Mutating a nanobody against L-rhamnose mutarotase

The starting design was a 124-residue nanobody, modelled with all three CDR loops against L-rhamnose mutarotase from Eubacteriales.

Target: MKRTGIYFEVRENKREAYIQAHENIWPEMREVLNEAGIRNYSIWNLGRKLFAYYETDDEERMQAVLDSSKVYADWRERMEEFVYIEETAGRKEWPMELVFFNQGEEKEVL

Starting nanobody: QVQLQESGGGLVQPGGSLRLSCAASGRISDNADMGWFRQAPGKGREFVASIRLRTGRTDYTDSVKGRFTISRDNAKNTMYLQMNNLKPEDTATYYCARIGHMFWGRSEEGVTHWGQGTQVTVSS

A model of the two together, with the target as the first chain:
Amino acid sequence: MKRTGIYFEVRENKREAYIQAHENIWPEMREVLNEAGIRNYSIWNLGRKLFAYYETDDEERMQAVLDSSKVYADWRERMEEFVYIEETAGRKEWPMELVFFNQGEEKEVL
Amino acid sequence: QVQLQESGGGLVQPGGSLRLSCAASGRISDNADMGWFRQAPGKGREFVASIRLRTGRTDYTDSVKGRFTISRDNAKNTMYLQMNNLKPEDTATYYCARIGHMFWGRSEEGVTHWGQGTQVTVSS
């Protein structure tokens, strides 16, 4: 199980549209995420800041599924309207270090 | 499995130019990104430039903007880095990279395949 955290930013004045786009995510895009084995995928927002988290246990499968998906390609292209793609340090994203993880007990409380 | 092979490195005087090439041995999806990273002796690997294969959109680290140009030739399955006005601080091993999905193309953590590297030395 690989756990991935990424910090990135939404474009100026695109926060609400970004949130709405995910609230209305294409059903086909959900299917692609599931087929790729991307689990517990969440995106968190504070102002212009975005924090994504997801889990994978087969990186090669994930890459292969996304490589062949027109739905994913179209969705990624759509997201460029909302996500900041230019920045001062030559970075558009910051991989985050996982500092702490508690698996928790299997209590089914979610 | 994709294999990446760089070429075109060498010794050049300050102010000179080099063109690096990266040939891919396997199919690379248009959904993927390709890029260049570099590593100076005793330092970590750092992002230089990337190109989104689907759209041709490019990205550069600040220290190379205006001097380096990334491009690709789909017919030859080859990516290029044109390096102009080279400086001693550009001295490094340059690596071609295939950048995987779920990343926007700047961190080495997102790289799925690396080339072997080609040395660029800028010195008189």
């Amino acid at each position: 199980m690989k756990r991935t955290g990424i910090y990135f930013e939404v474009r100026e004045n695109k926060r609400e549209a970004y949130i709405q786009a995910h609230e209305n995510i294409w059903p086909e895009m959900r299917e692609v995420l599931n087929e790729a084995g991307i689990r517990n995928y969440s995106i968190w927002n504070l102002g212009r800041k975005l924090f994504a988290y997801y889990e994978t246990d087969d990186e090669e499968r994930m890459q292969a599924v996304l490589d062949s998906s027109k739905v994913y390609a179209d969705w990624r292209e759509r997201m460029e309207e909302f996500v900041y793609i230019e920045e001062t340090a030559g970075r558009k994203e910051w991989p985050m270090e996982l500092v702490f993880f508690n698996q928790g007990e299997e209590k089914e409380v979610l | 499995q994709v294999q990446l092979q760089e070429s075109g490195g060498g010794l050049v005087q300050p102010g000179g130019s080099l063109r690096l090439s990266c040939a891919a041995s396997g199919r690379i999806s248009d959904n993927a990104d390709m890029g260049w990273f570099r590593q100076a002796p005793g330092k970590g690997r750092e992002f230089v430039a990337s190109i989104r294969l689907r759209t041709g959109r490019t990205d550069y680290t600040d220290s190379v903007k205006g001097r380096f140009t990334i491009s690709r030739d789909n017919a030859k399955n080859t990516m290029y880095l044109q390096m102009n006005n080279l400086k001693p601080e550009d001295t490094a091993t340059y690596y071609c990279a295939r950048i995987g999905h779920m990343f926007w193309g700047r961190s080495e953590e997102g790289v799925t395949h690396w080339g072997q590297g080609t040395q660029v030395t800028v010195s008189s």

CDR1 lay against target Asp67 and Arg76, while the CDR2 arginines paired with target Asp74, Glu77 and Glu80. CDR3 placed Met102 among nonpolar and aromatic side chains and continued along a target loop from Glu87 to Pro95. Numbering is sequential along each chain, not by an antibody scheme.

Every structure and change in binding here was computed, not measured. Each variant was built on, and compared with, the best design so far, called the reference.

1. The binder bearing p.Asn31Gln/p.Arg54Trp was predicted to engage the target less tightly than the reference. Asn31 had hydrogen-bonded to the target backbone at Leu66, Asp67 and Ser69, and Arg54 had formed salt bridges with target Asp74 and Glu77. Tryptophan cannot supply that charge, but no reliable pose emerged, and neither mutation could be blamed alone.

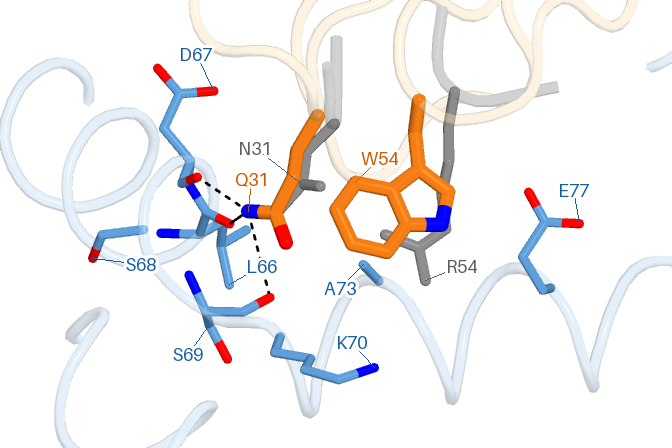
p.Asn31Gln/p.Arg54Trp, with old side chains gray, new ones orange, and target residues, including Asp67, Ser69 and Glu77, blue. In every panel, a dashed line is a polar contact in that particular model; the text goes by what most predictions agree on, which may be fewer bonds.

2. For p.His101Ser, predicted binding was down. In CDR3, serine kept a hydrogen bond to target Asp67 and still touched Leu66 and Tyr72, but lost histidine's packing against Gln63 and Asp67. It probably filled the site less well.

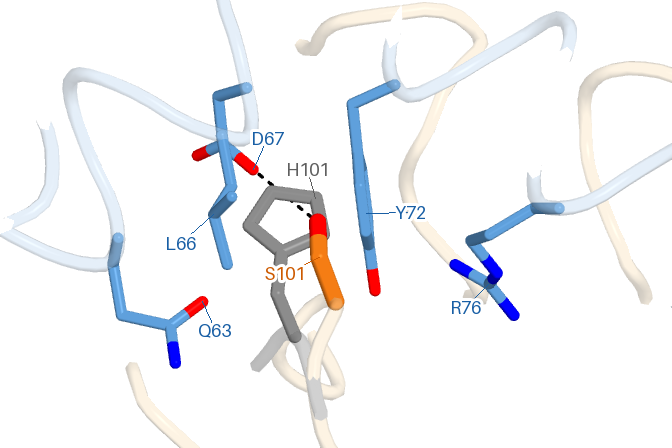
p.His101Ser beside target Gln63, Leu66, Asp67 and Tyr72.

3. Computed binding strength for p.His101Ser/p.Met102Tyr was far lower than for the reference. Met102 had nestled among target Ile38, Tyr41, Tyr54, Met62 and Leu66. The drop exceeded that for serine alone, suggesting that rigid, bulky tyrosine fitted poorly, although the variant could not be placed with confidence.

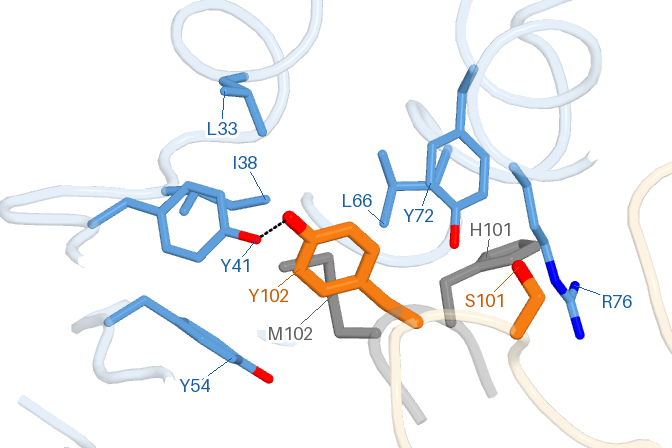
p.His101Ser/p.Met102Tyr with target Ile38, Tyr41, Tyr54 and Leu66.

4. With p.His101Leu in place, the binder was predicted to roughly match the reference. Leucine gave up the side-chain hydrogen bonds to target Asp67 and Tyr72 but packed against both, and against Leu66. Taken with the serine result, this suggested that bulk mattered more than those bonds. His101 stayed.

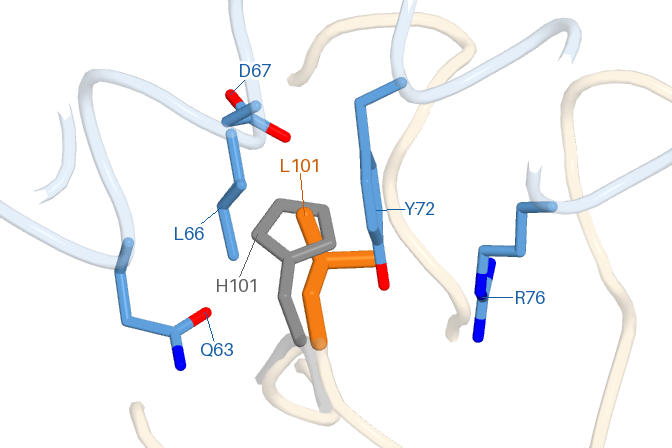
p.His101Leu among target Leu66, Asp67 and Tyr72.

5. Applying p.Gly100Ile yielded a far looser binder in the prediction. This CDR3 glycine had only grazed target Gln63, and the variant had no trustworthy pose, so contacts did not explain the loss. The loop may need glycine's small size or backbone freedom.

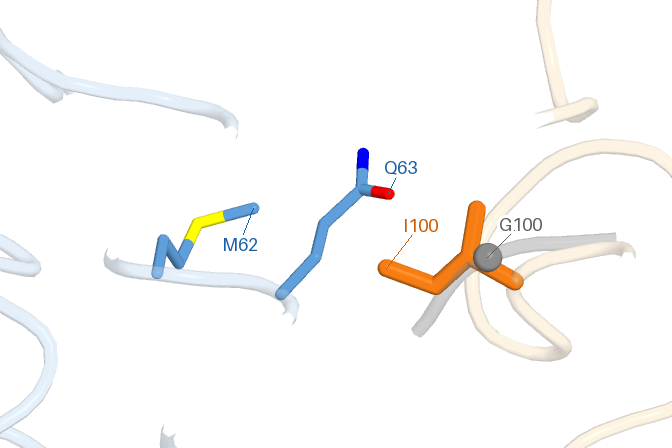
p.Gly100Ile near target Met62 and Gln63.

6. The mutation p.Arg52Asn weakened predicted affinity. In CDR2, Arg52 had rested against target Arg76, despite their like charges, and formed a salt bridge with Glu80. The shorter, neutral asparagine hardly reached Arg76 and lost the bridge, a likely cause of the decline.

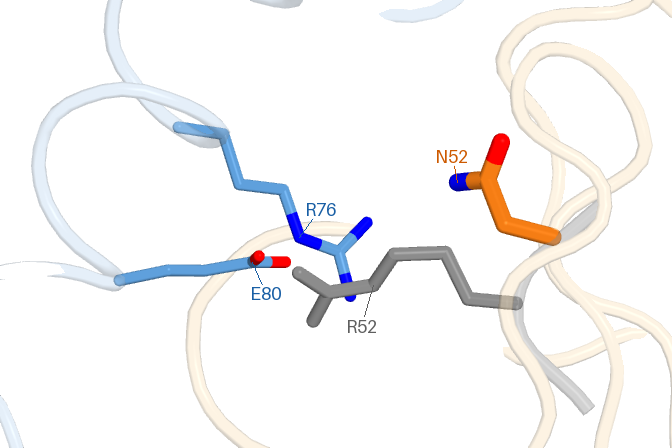
p.Arg52Asn with target Arg76 and Glu80.

7. The binder carrying p.Arg106Met/p.Ser107Met was predicted to engage more tightly, and became the reference. At CDR3 position 106, methionine gave up a salt bridge to target Glu87 but still packed against Glu87 and Lys92, without putting a positive charge beside that lysine. Met107 touched target Pro95, as serine had. Less repulsion or more nonpolar surface could have helped, but the mutations were not tested separately.

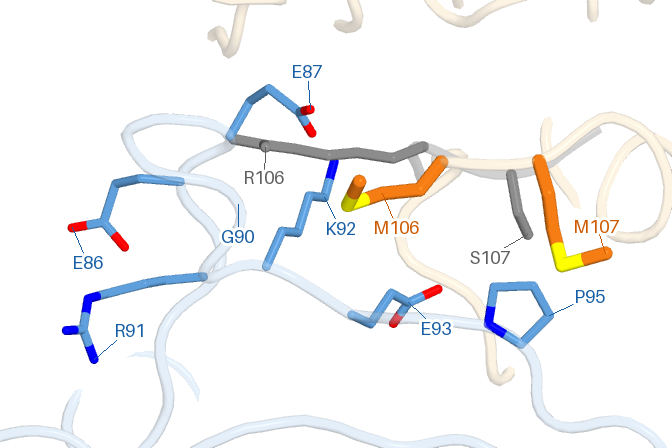
p.Arg106Met/p.Ser107Met along target Glu87, Lys92 and Pro95.

8. The call for p.Arg57Tyr/p.Met102Glu was that modelled binding fell steeply. Tyr57 in CDR2 lost the salt bridge to target Glu80. Glu102 abandoned methionine's hydrophobic contacts and paired with target Lys2, close to the like-charged target Glu59. Burying a carboxylate is costly, which may explain the shift, though either mutation could have hurt.

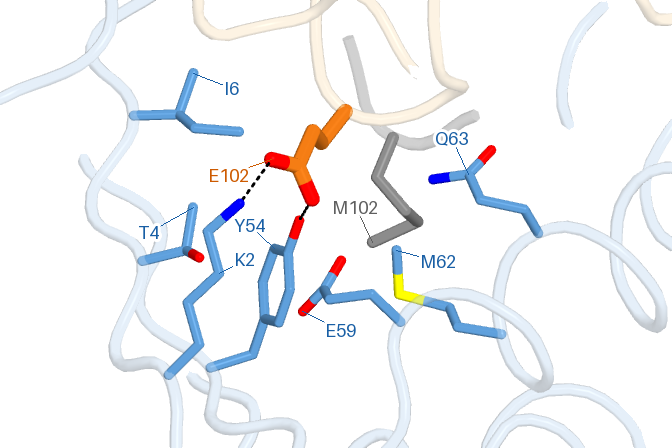
p.Met102Glu with target Lys2, Tyr54, Glu59 and Met62.

9. Predicted binding strength for p.Arg54Phe/p.Gly100Ser was far below that of the reference. Phenylalanine could not replace the salt bridges from Arg54 to target Asp74 and Glu77, and serine may have disturbed the shape of CDR3. Without a dependable pose, both explanations remained tentative.

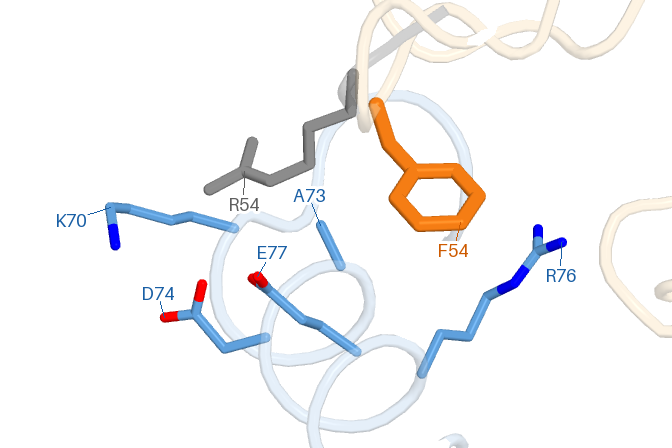
p.Arg54Phe near target Ala73, Asp74 and Glu77.

10. With p.Ser50Arg, the binder was computed to outbind the reference, and the mutation was kept. Ser50 in CDR2 had made no lasting contact, whereas the longer arginine hydrogen-bonded to the backbone of target Ile85. Framework Thr61 also gained a hydrogen bond to target Glu87. These gains apparently outweighed a lost salt bridge between binder Asp59 and target Lys92.

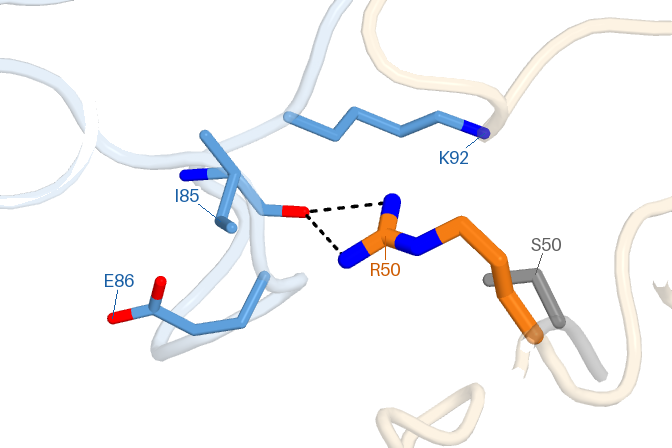
p.Ser50Arg beside target Ile85, Glu86 and Lys92.

11. Introducing p.Glu108Ala gave a looser binder in the model. Neither residue at this CDR3 position touched the target consistently, so direct contacts offered no explanation. The bond from binder Thr61 to target Glu87 disappeared, hinting at an indirect effect.

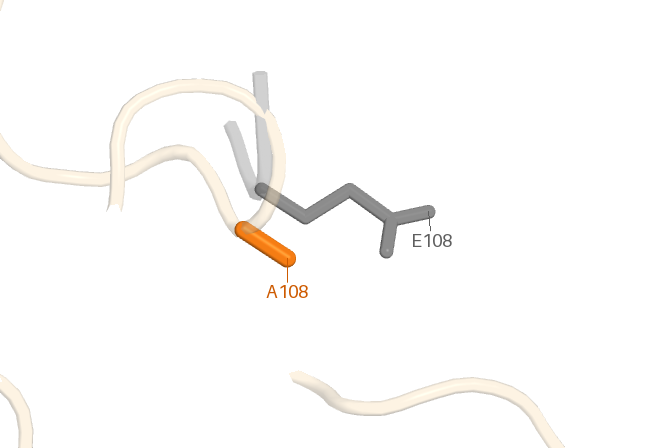
p.Glu108Ala, with no target residue close enough to draw.

12. The pair p.Gly100Tyr/p.Met107Ile greatly weakened expected affinity. Ile107 kept methionine's contacts with target Glu93, Trp94 and Pro95, and Tyr100 added packing against target Glu59, Met62 and Gln63. However, CDR2 lost contacts with target Glu80 and Ile85. Replacing glycine may have shifted the binder, though a cost from Ile107 could not be excluded.

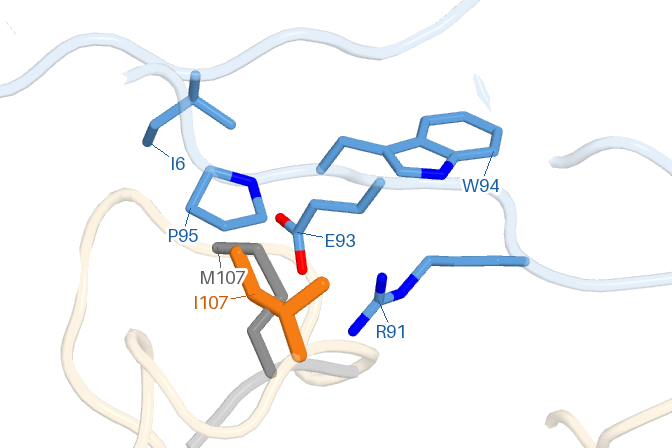
p.Met107Ile against target Glu93, Trp94 and Pro95.

13. The binder bearing p.Arg54Asn was predicted to hold the target less tightly than the reference. Asparagine lost the salt bridges to target Asp74 and Glu77 and only brushed Ala73 and Arg76. This single mutation supported what the aromatic replacements had suggested: the acidic patch favors a long, positive side chain.

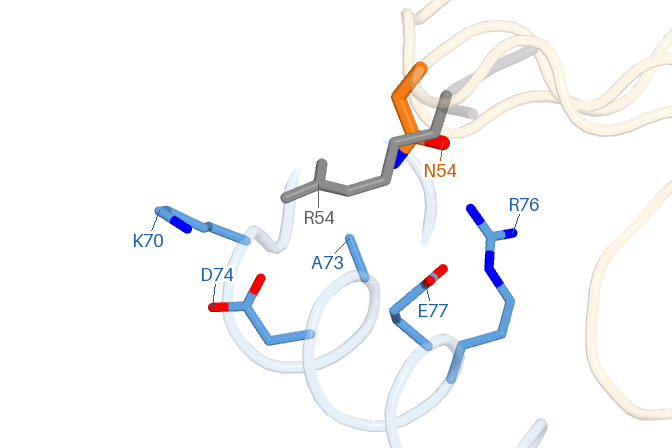
p.Arg54Asn with target Ala73, Asp74, Arg76 and Glu77.

14. For p.Asp33Phe/p.Arg52His, computed binding was sharply down. Asp33 in CDR1 had paired with target Arg76, and Arg52 with target Glu80. Neither replacement held a stable contact, so the loss of complementary charges was the likely cause.

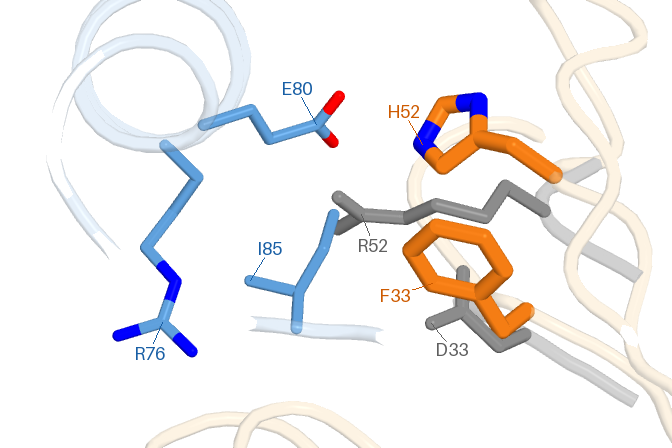
p.Asp33Phe/p.Arg52His near target Arg76, Glu80 and Ile85.

15. Predicted binding strength for p.Phe103His was higher than for the reference, and the mutation was carried forward. In CDR3, Phe103 had packed against target Thr4, Ile6 and Glu93, whereas histidine only skimmed the latter two. Binder Met107 gained contact with target Ile6 but lost Trp94. The loop may have settled differently, but the contacts did not clearly explain the gain.

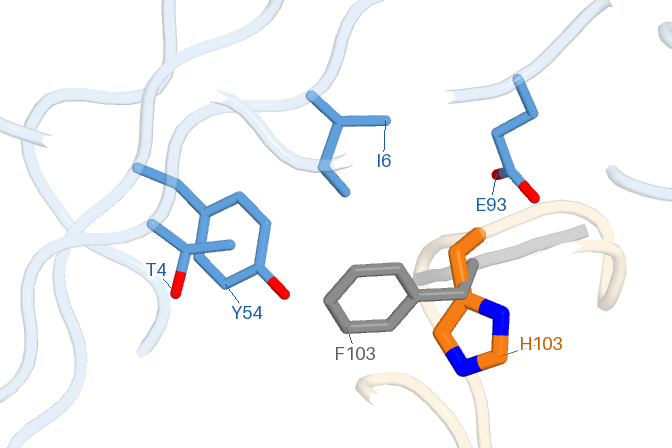
p.Phe103His beside target Thr4, Ile6 and Glu93.

16. With p.Trp104Met/p.Met106Asn in CDR3, the binder was predicted to underperform the reference by a wide margin. Trp104 had spanned target Phe8, Arg76, Met79, Val83, Ile85 and Glu93, of which methionine retained only Glu93. Asn106 lost the packing along the target loop and the backbone hydrogen bonds to its Arg91 and Glu93. Both losses plausibly contributed.

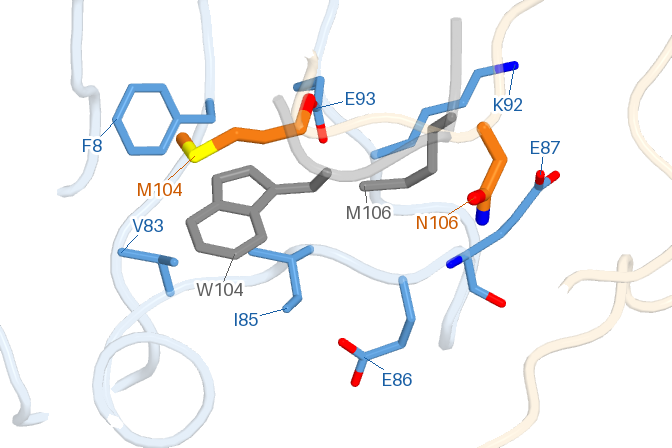
p.Trp104Met/p.Met106Asn with target Phe8, Val83, Ile85, Lys92 and Glu93.

The best design was variant 15, which combined p.Ser50Arg/p.Phe103His/p.Arg106Met/p.Ser107Met. It was predicted to bind far better than the starting nanobody, with a confidently modelled interface.

Final nanobody: QVQLQESGGGLVQPGGSLRLSCAASGRISDNADMGWFRQAPGKGREFVARIRLRTGRTDYTDSVKGRFTISRDNAKNTMYLQMNNLKPEDTATYYCARIGHMHWGMMEEGVTHWGQGTQVTVSS

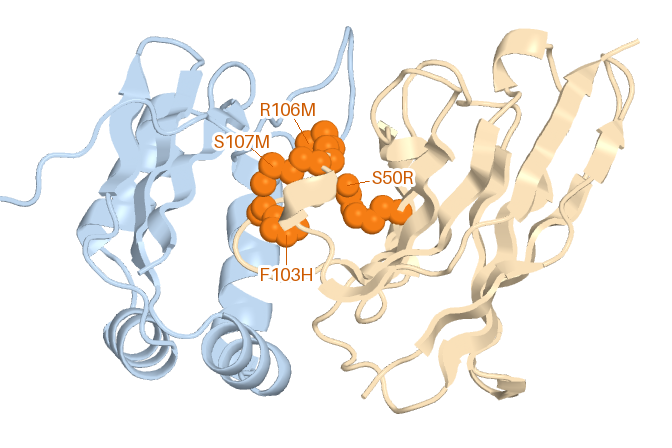
The final complex, with the target pale blue, the binder pale orange and side chains that differ from the start as orange spheres.

Overall, the predictions favored a positively charged CDR2. Arginines at 52, 54 and 57 met target Asp74, Glu77, Glu80 and Glu86, and another at 50 reached the backbone of target Ile85. In CDR1, Asp33 complemented target Arg76, while Asn31 hydrogen-bonded to the target backbone.

In CDR3, they favored packing and backbone hydrogen bonds: histidine or leucine at 101, flexible methionine in the hydrophobic site at 102, a broad tryptophan at 104, and the methionine pair at 106 and 107 along the target loop. Histidine was preferred to phenylalanine at 103, and glutamate to alanine at 108, for unclear reasons.

The predictions argued against shortening the CDR2 arginines or shrinking position 101 to serine. On the evidence of paired mutations, they also disfavored glutamate or tyrosine at 102 and smaller side chains at 104 and 106. Every variant that replaced Gly100 fared far worse, even though that glycine scarcely met the target.